# Side-chain choices in a minibinder for a DNA gyrase inhibitor

A tryptophan juts from a helix at the binding site of this target, a DNA gyrase inhibitor from Oceanobacillus. Its partner here is a 66-residue minibinder.

Target sequence: MKLEQISDLPIVYMRRTGAYGEENNQLMARFKHWMTYNNVSKGNLLTDNAVVLGIIWDNPAHVPPEACRYDTALVLSAQQEITDECVQQAILQGGSYAVFTIEHTQEAMNRAWQVIFSELAGAGYQLDETRPILERYMPFMLEKHVCEICLPIQNRI

Starting binder: SEEEAEKIMEEAEEKAQKAMEKGDSKKAQKIFEAAYEKLKKMGMSLITLFLFMLEYTLGYRYLALQ

Predicted complex (target, then binder):
């Protein structure tokens, strides 16, 4: 676990509303096709420093499954504008995060979801429930078969 | 070639999906890793490799906070 300040991020994203699970992988697959097509067309969408996010807006314990929101997002450079009907644009609110490096496997990610909240509390931090949890993917991390879970945290008192 | 790379990616996706349907995510990961290394040796860009590896980004389950 490491601490990181993440700035406000301009993003382009696709959203699925529904129970969290396998269908969110299908959303990521659609977003990958969109990114692949647009990177070929535009030539500047993706770089070696690309950041792709899974954005987890809702807590299934408090939000009905049919209302849970999951976004797949690409972080944009500050000057990019996307005018494609398949995607939406926003500024993702930044702040303080506790960042967990996770092996990019289903088993490791499932294990991480079972333990990271206890690890956060054990380190003396509280989850900030006003901001989403992030999955973060980058080219050099996936080359090493790792990804990140970023837990939004409140400032320490 | 681009056609050869596409074939490698498609075959890996199909085999990995079958492994996932059987609950064998370690096998699925090994299939993607082997394909990744082959594509890398063919000189595919880091971005192409990145997008390929995102393809097996498995659905994850967000568990409720305690």
């Amino acid at each position: 676990m490491k601490l990181e300040q993440i700035s406000d991020l301009p993003i382009v994203y696709m959203r699925r509303t529904g129970a969290y699970g396998e269908e969110n992988n299908q959303l990521m697959a659609r977003f990958k096709h969109w990114m692949t097509y647009n990177n070929v067309s535009k030539g500047n969408l993706l770089t070696d420093n690309a950041v792709v996010l899974g954005i987890i807006w809702d807590n299934p314990a408090h939000v009905p499954p049919e209302a849970c929101r999951y976004d797949t997002a690409l972080v944009l450079s500050a000057q990019q504008e996307i005018t494609d009907e398949c995607v939406q644009q926003a500024i993702l609110q930044g702040g303080s995060y506790a960042v967990f490096t996770i092996e990019h496997t289903q088993e490791a990610m499932n294990r991480a979801w079972q333990v990271i909240f206890s690890e956060l509390a054990g380190a003396g931090y509280q989850l900030d429930e006003t901001r989403p949890i992030l999955e973060r993917y980058m080219p050099f991390m996936l080359e090493k078969h790792v990804c990140e879970i970023c837990l939004p945290i409140q400032n320490r008192i | 070639s681009e056609e050869e790379a596409e074939k490698i990616m498609e075959e890996a996706e199909e085999k990995a999906q079958k492994a996932m349907e059987k609950g064998d995510s370690k096998k699925a990961q090994k299939i993607f890793e082997a394909a990744y290394e082959k594509l890398k040796k063919m000189g595919m860009s880091l971005i192409t490799l990145f997008l390929f590896m995102l393809e097996y980004t498995l659905g994850y389950r967000y568990l409720a906070l305690q």

The tryptophan, target Trp113, initially meets binder Tyr62 and Leu63. Binder helix 3 lies against a largely hydrophobic patch around target Val52 and Tyr137, and helix 2 reaches target Glu143 and His145.

All structures and changes in binding here are computed, and no experiment has checked them. Each design mutates the template, meaning the best binder so far, and is compared with it.

## Design 1: L58S

What happens when the binder's loop residue Leu58 shrinks to serine?

Prediction: The design scores about level with the template, which is kept. Leu58 packs against target Gln106 and hydrogen-bonds through its backbone to target Asn25. Serine holds no lasting contact, suggesting that these interactions matter little at this stage.

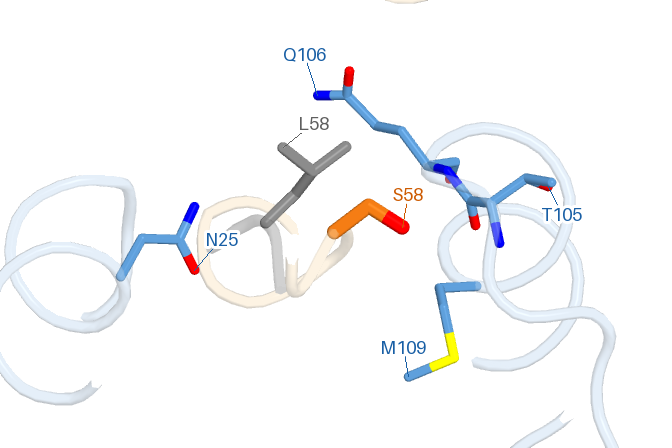
L58S near target Asn25 and Gln106, with the old side chain gray, the new one orange and target residues blue. These views use one predicted model apiece and draw its polar contacts as dashes; a bond that most other predictions lack is treated as absent in the text.

## Design 2: E55Q and T57F

How does the loop fare with glutamine at 55 and phenylalanine at 57?

Prediction: This is a better predicted binder and becomes the template. Glu55's salt bridge to target Lys32 gives way to a hydrogen bond from glutamine. Thr57 contacts target Asn25 and Tyr137, whereas phenylalanine rests against target His104. The larger ring may bury more surface, but neither mutation can be credited alone.

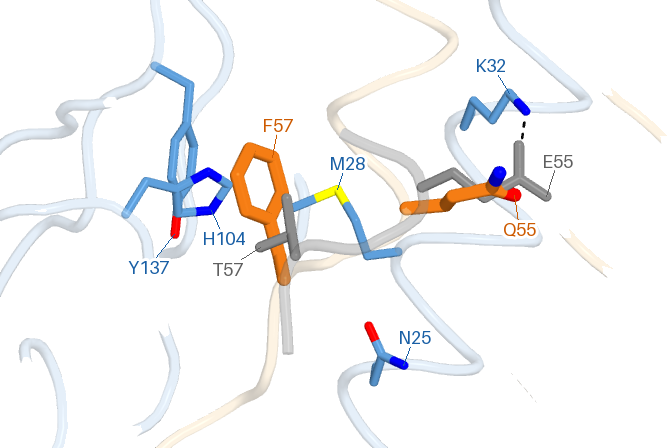
E55Q and T57F with target Asn25, Lys32, His104 and Tyr137.

## Design 3: Y36E

What if Tyr36 in helix 2 becomes glutamate?

Prediction: It scores above the template, and Y36E is carried forward. Tyrosine leans on target Leu142, while glutamate packs against target His145 and hydrogen-bonds to it, plausibly a better use of this polar spot. Binder Ser25 also gains a hydrogen bond to target Glu107.

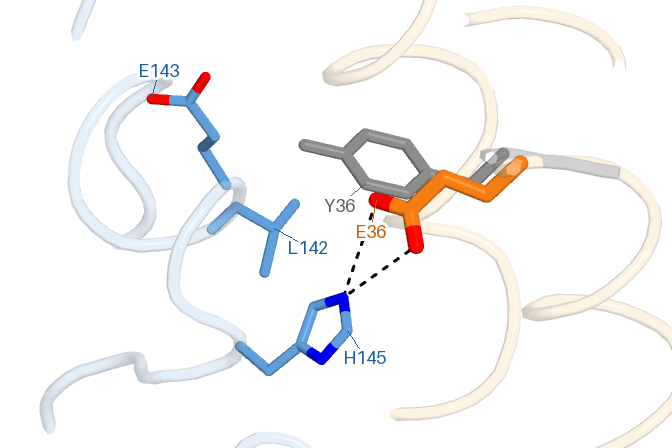
Y36E beside target Leu142, Glu143 and His145.

## Design 4: Y60G

What follows from removing the side chain of Tyr60 in helix 4?

Prediction: The result is a poorer predicted binder. Tyrosine touches target Gly21 and hydrogen-bonds to target Gln106. Glycine offers only a backbone hydrogen bond to target Glu135, and the binder shifts. Lost packing and a more flexible helix could both contribute.

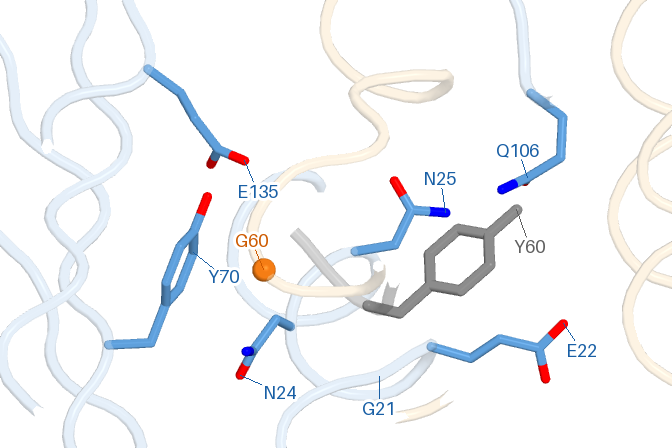
Y60G among target Gly21, Gln106 and Glu135.

## Design 5: G59N

How does asparagine compare with the loop's Gly59?

Prediction: The design scores below the template. Glycine has no persistent target contact, while asparagine meets target Asn110 and makes a backbone hydrogen bond to target Trp113. These gains do not explain the drop; perhaps the loop needs glycine's backbone freedom.

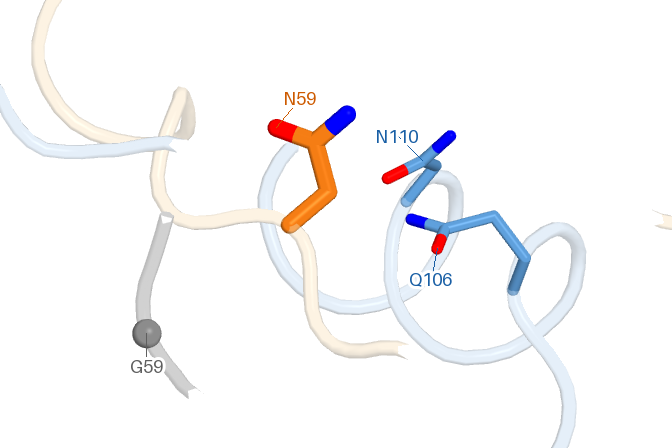
G59N near target Gln106 and Asn110, with the old binder overlaid on the new pose.

## Design 6: G59M and Y60W

What do larger side chains at both 59 and 60 do?

Prediction: Together they make a far poorer predicted binder. Methionine only grazes target Asn25, and tryptophan packs against target Gln106 without tyrosine's hydrogen bond. The binder moves, bringing its Glu21 near the like-charged target Glu22. Either mutation, or both, could be responsible.

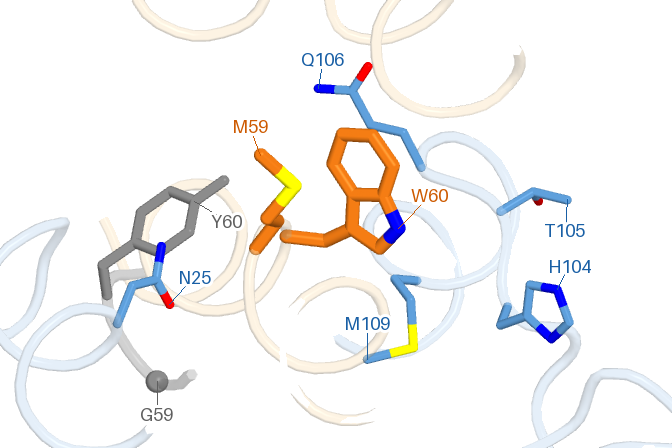
G59M and Y60W near target Asn25 and Gln106, with the old binder overlaid on the new pose.

## Design 7: F50W

How does tryptophan serve in place of Phe50 in helix 3?

Prediction: It scores below the template. Phenylalanine nestles among target Val52, Tyr137, Met138, Pro139 and Leu142. Tryptophan adds target Ala50 and a hydrogen bond to the target Met138 backbone, but loses Leu142, and the binder is displaced. The pocket appears sized for the smaller ring.

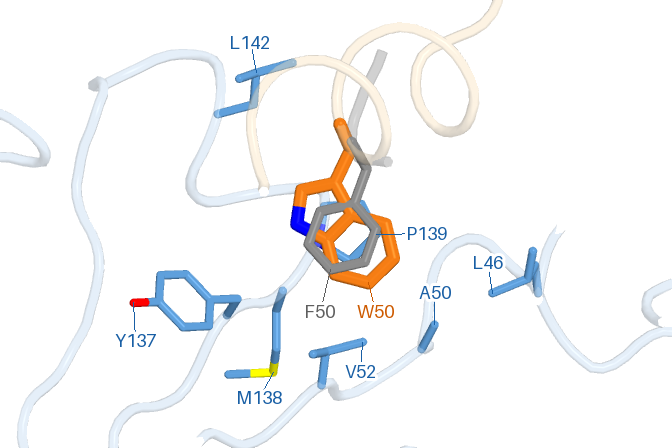
F50W among target Ala50, Val52, Tyr137, Met138, Pro139 and Leu142.

## Design 8: Q55L

What if the loop's Gln55 becomes leucine?

Prediction: The score falls far below the template's. Glutamine has no stable target contact in this template, yet with leucine the complex cannot be modelled reliably. Contacts offer no explanation, though a polar side chain may suit the position better.

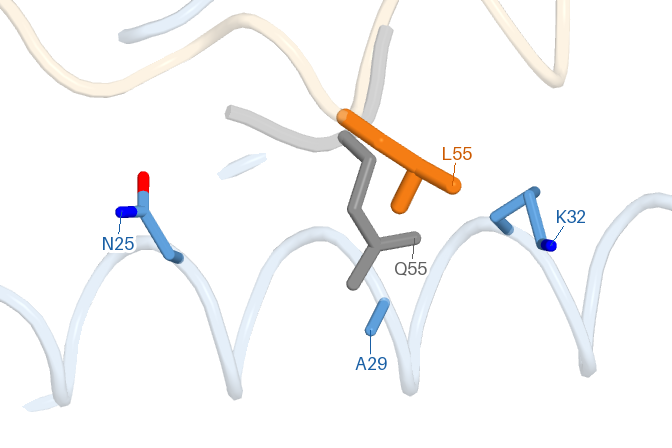
Q55L near target Asn25, Ala29 and Lys32.

## Design 9: L51M

What comes of exchanging Leu51 in helix 3 for methionine?

Prediction: A better predicted binder results, and it becomes the template. Methionine keeps leucine's backbone hydrogen bond to target Lys32 and its packing with target Met35 and Leu46, but leaves target Thr36. The binder resettles, and its Leu58 reaches target Gly21 and Gln106. An unbranched, flexible side chain may ease that fit.

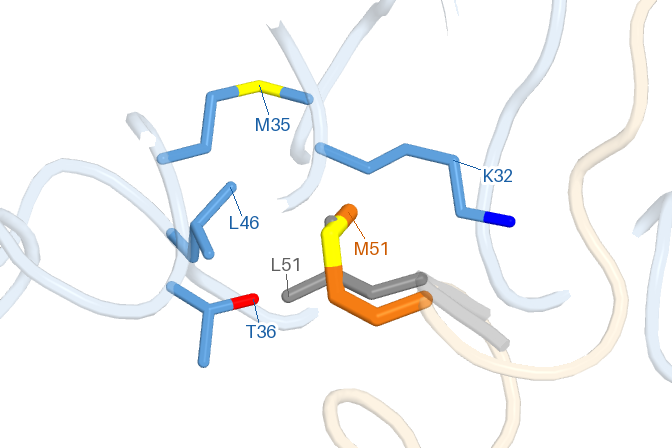
L51M with target Lys32, Met35, Thr36 and Leu46.

## Design 10: G59S

How does serine do at loop position 59?

Prediction: The design scores below the template. Glycine brushes target Asn110 and Trp113, and serine brushes only the latter. So small a contact change explains little, but like G59N it fits a backbone that prefers glycine.

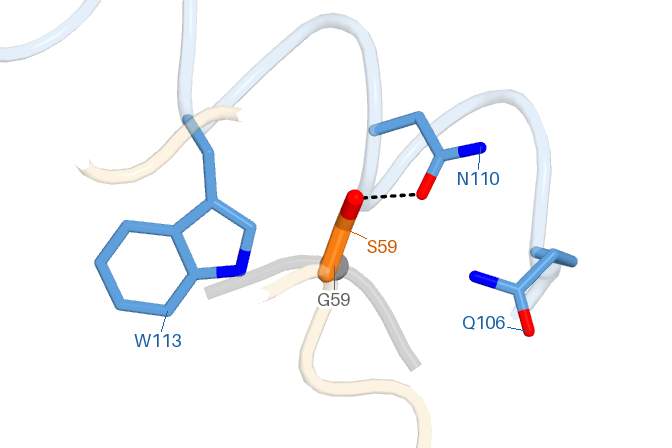
G59S near target Asn110 and Trp113.

## Design 11: Y60G

What does glycine at 60 do with Met51 in place?

Prediction: Here it gives a far poorer predicted binder. Tyr60 now rests on target Tyr20, which glycine scarcely reaches. Binder Leu58 also loses target Gly21 and Gln106, so the tyrosine may support the neighboring loop.

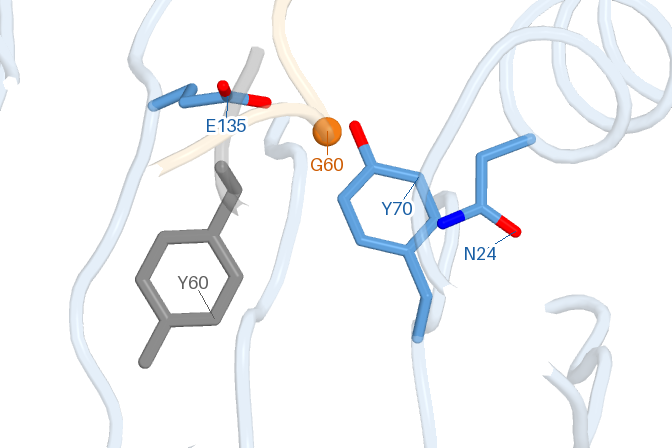
Y60G near target Asn24, Tyr70 and Glu135, with the old binder overlaid on the new pose.

## Design 12: E36R

What happens when the charge at 36 in helix 2 is reversed?

Prediction: Arginine scores far below the glutamate template. It exchanges the hydrogen bond and packing with target His145 for a hydrogen bond to the target Glu143 backbone. Although binder Glu33 now hydrogen-bonds to His145, a short acidic side chain still seems the better fit at 36.

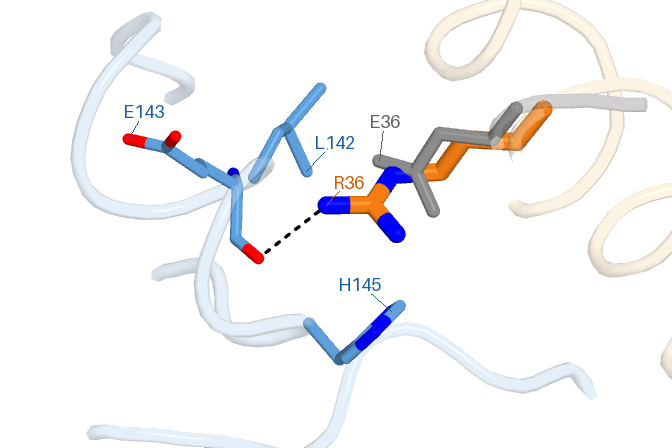
E36R beside target Glu143 and His145.

## Design 13: Y60I

How does isoleucine compare with Tyr60?

Prediction: It is a far poorer predicted binder. The packing against target Tyr20 disappears, leaving glancing contacts with target Asn110, Trp113 and Glu135. Hydrophobicity alone seems unable to replace tyrosine's shape and reach.

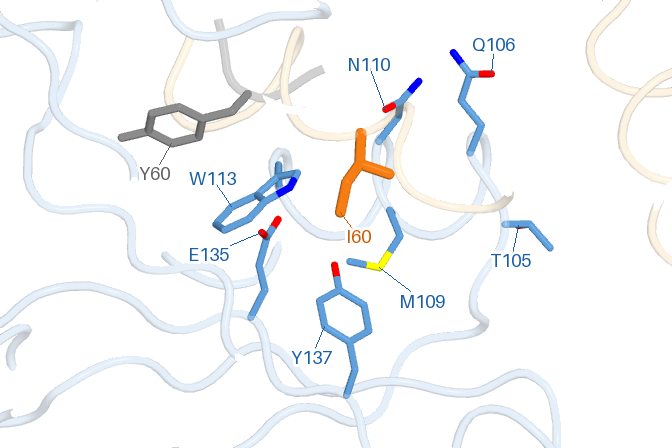
Y60I near target Asn110, Trp113 and Glu135, with the old binder overlaid on the new pose.

## Design 14: F57W

What if the loop's Phe57 grows into tryptophan?

Prediction: The design scores far below the template. Phenylalanine by now sits against target His104, Thr105, Gln106 and Met109. Tryptophan retains only His104 and the binder changes position, suggesting that the double ring is too bulky for this niche.

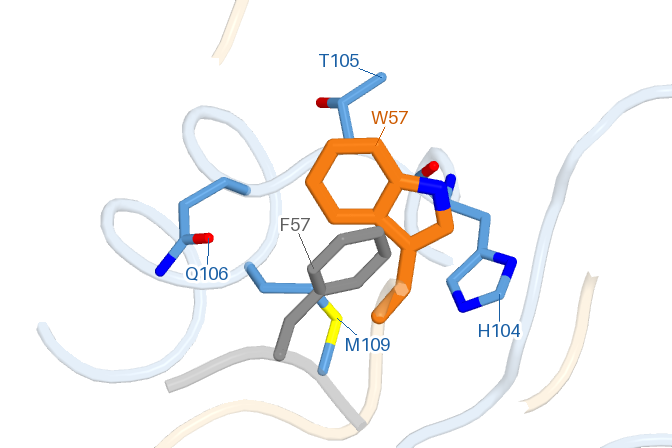
F57W with target His104, Thr105, Gln106 and Met109.

## Design 15: I47Y

How does tyrosine fare in place of Ile47 in helix 3?

Prediction: The mutant is a far poorer predicted binder. Isoleucine packs against target Leu46 and Thr47, and tyrosine keeps only the former. The binder's own Leu46 also loses target Glu143. A compact aliphatic group probably fits this target loop more closely.

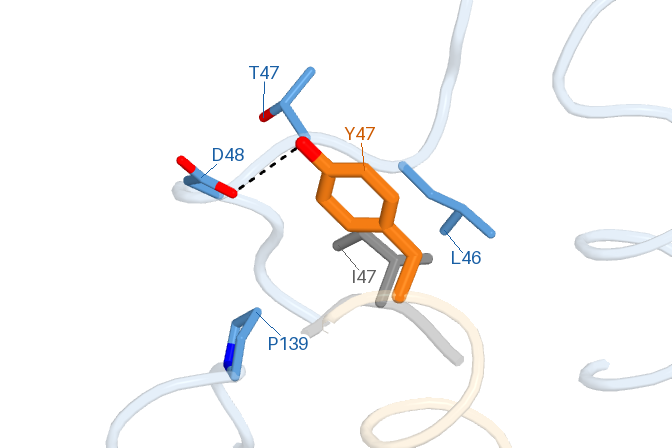
I47Y against target Leu46 and Thr47.

## Design 16: Y56T

What does threonine do in place of the loop's Tyr56?

Prediction: It scores above the template and is adopted. Tyrosine packs against target Asn24, Asn25, Met28 and Tyr70. Threonine gives up Met28 but hydrogen-bonds to target Tyr70 and Glu135 and, through its backbone, to target Asn25. The backbones of binder Gln55 and Phe57 gain hydrogen bonds to target Tyr137 and Gln106, respectively. The small hydroxyl-bearing residue probably lets the loop settle into this polar patch.

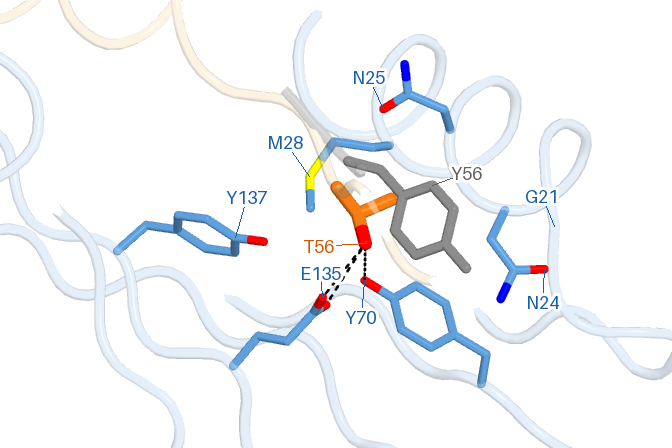
Y56T among target Asn24, Asn25, Met28, Tyr70 and Glu135.

## What does this target want from a binder?

The best design combines Y36E, L51M, E55Q, Y56T and T57F. It is a far better predicted binder than the start, with a confidently modelled interface.

Final binder: SEEEAEKIMEEAEEKAQKAMEKGDSKKAQKIFEAAEEKLKKMGMSLITLFMFMLQTFLGYRYLALQ

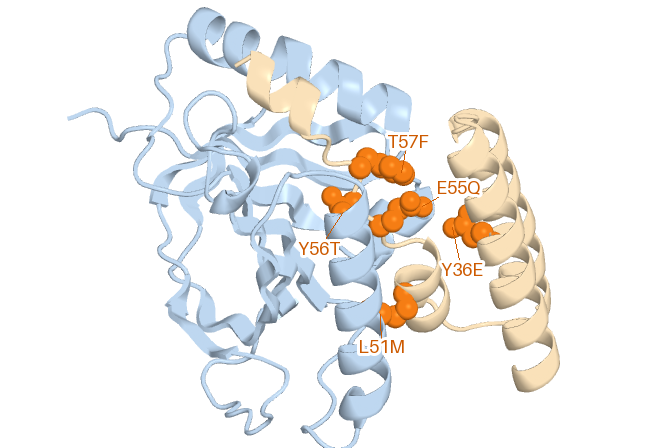
The final complex, with the target pale blue, the binder pale orange and side chains that differ from the start as orange spheres.

The predictions favor closely fitted hydrophobic residues on the binder: Ile47 and Met51 around target Leu46, Phe50 by target Val52 and Tyr137, and Phe57 between target His104 and Met109. Binder Leu54 adds packing against target Val52 and Tyr137, though it is never varied.

At polar spots, they favor binder Glu36 facing target His145, Thr56 facing target Tyr70 and Glu135, and glutamine over leucine at 55. Binder Gly59 and Tyr60 outscore every replacement tried, although neither is a main contact in the final model.

They disfavor larger rings at 47, 50 and 57, arginine at 36, and side chains at 59. An added hydrogen bond is not enough on its own, as F50W and G59N suggest; the residue apparently must also suit the space and the backbone.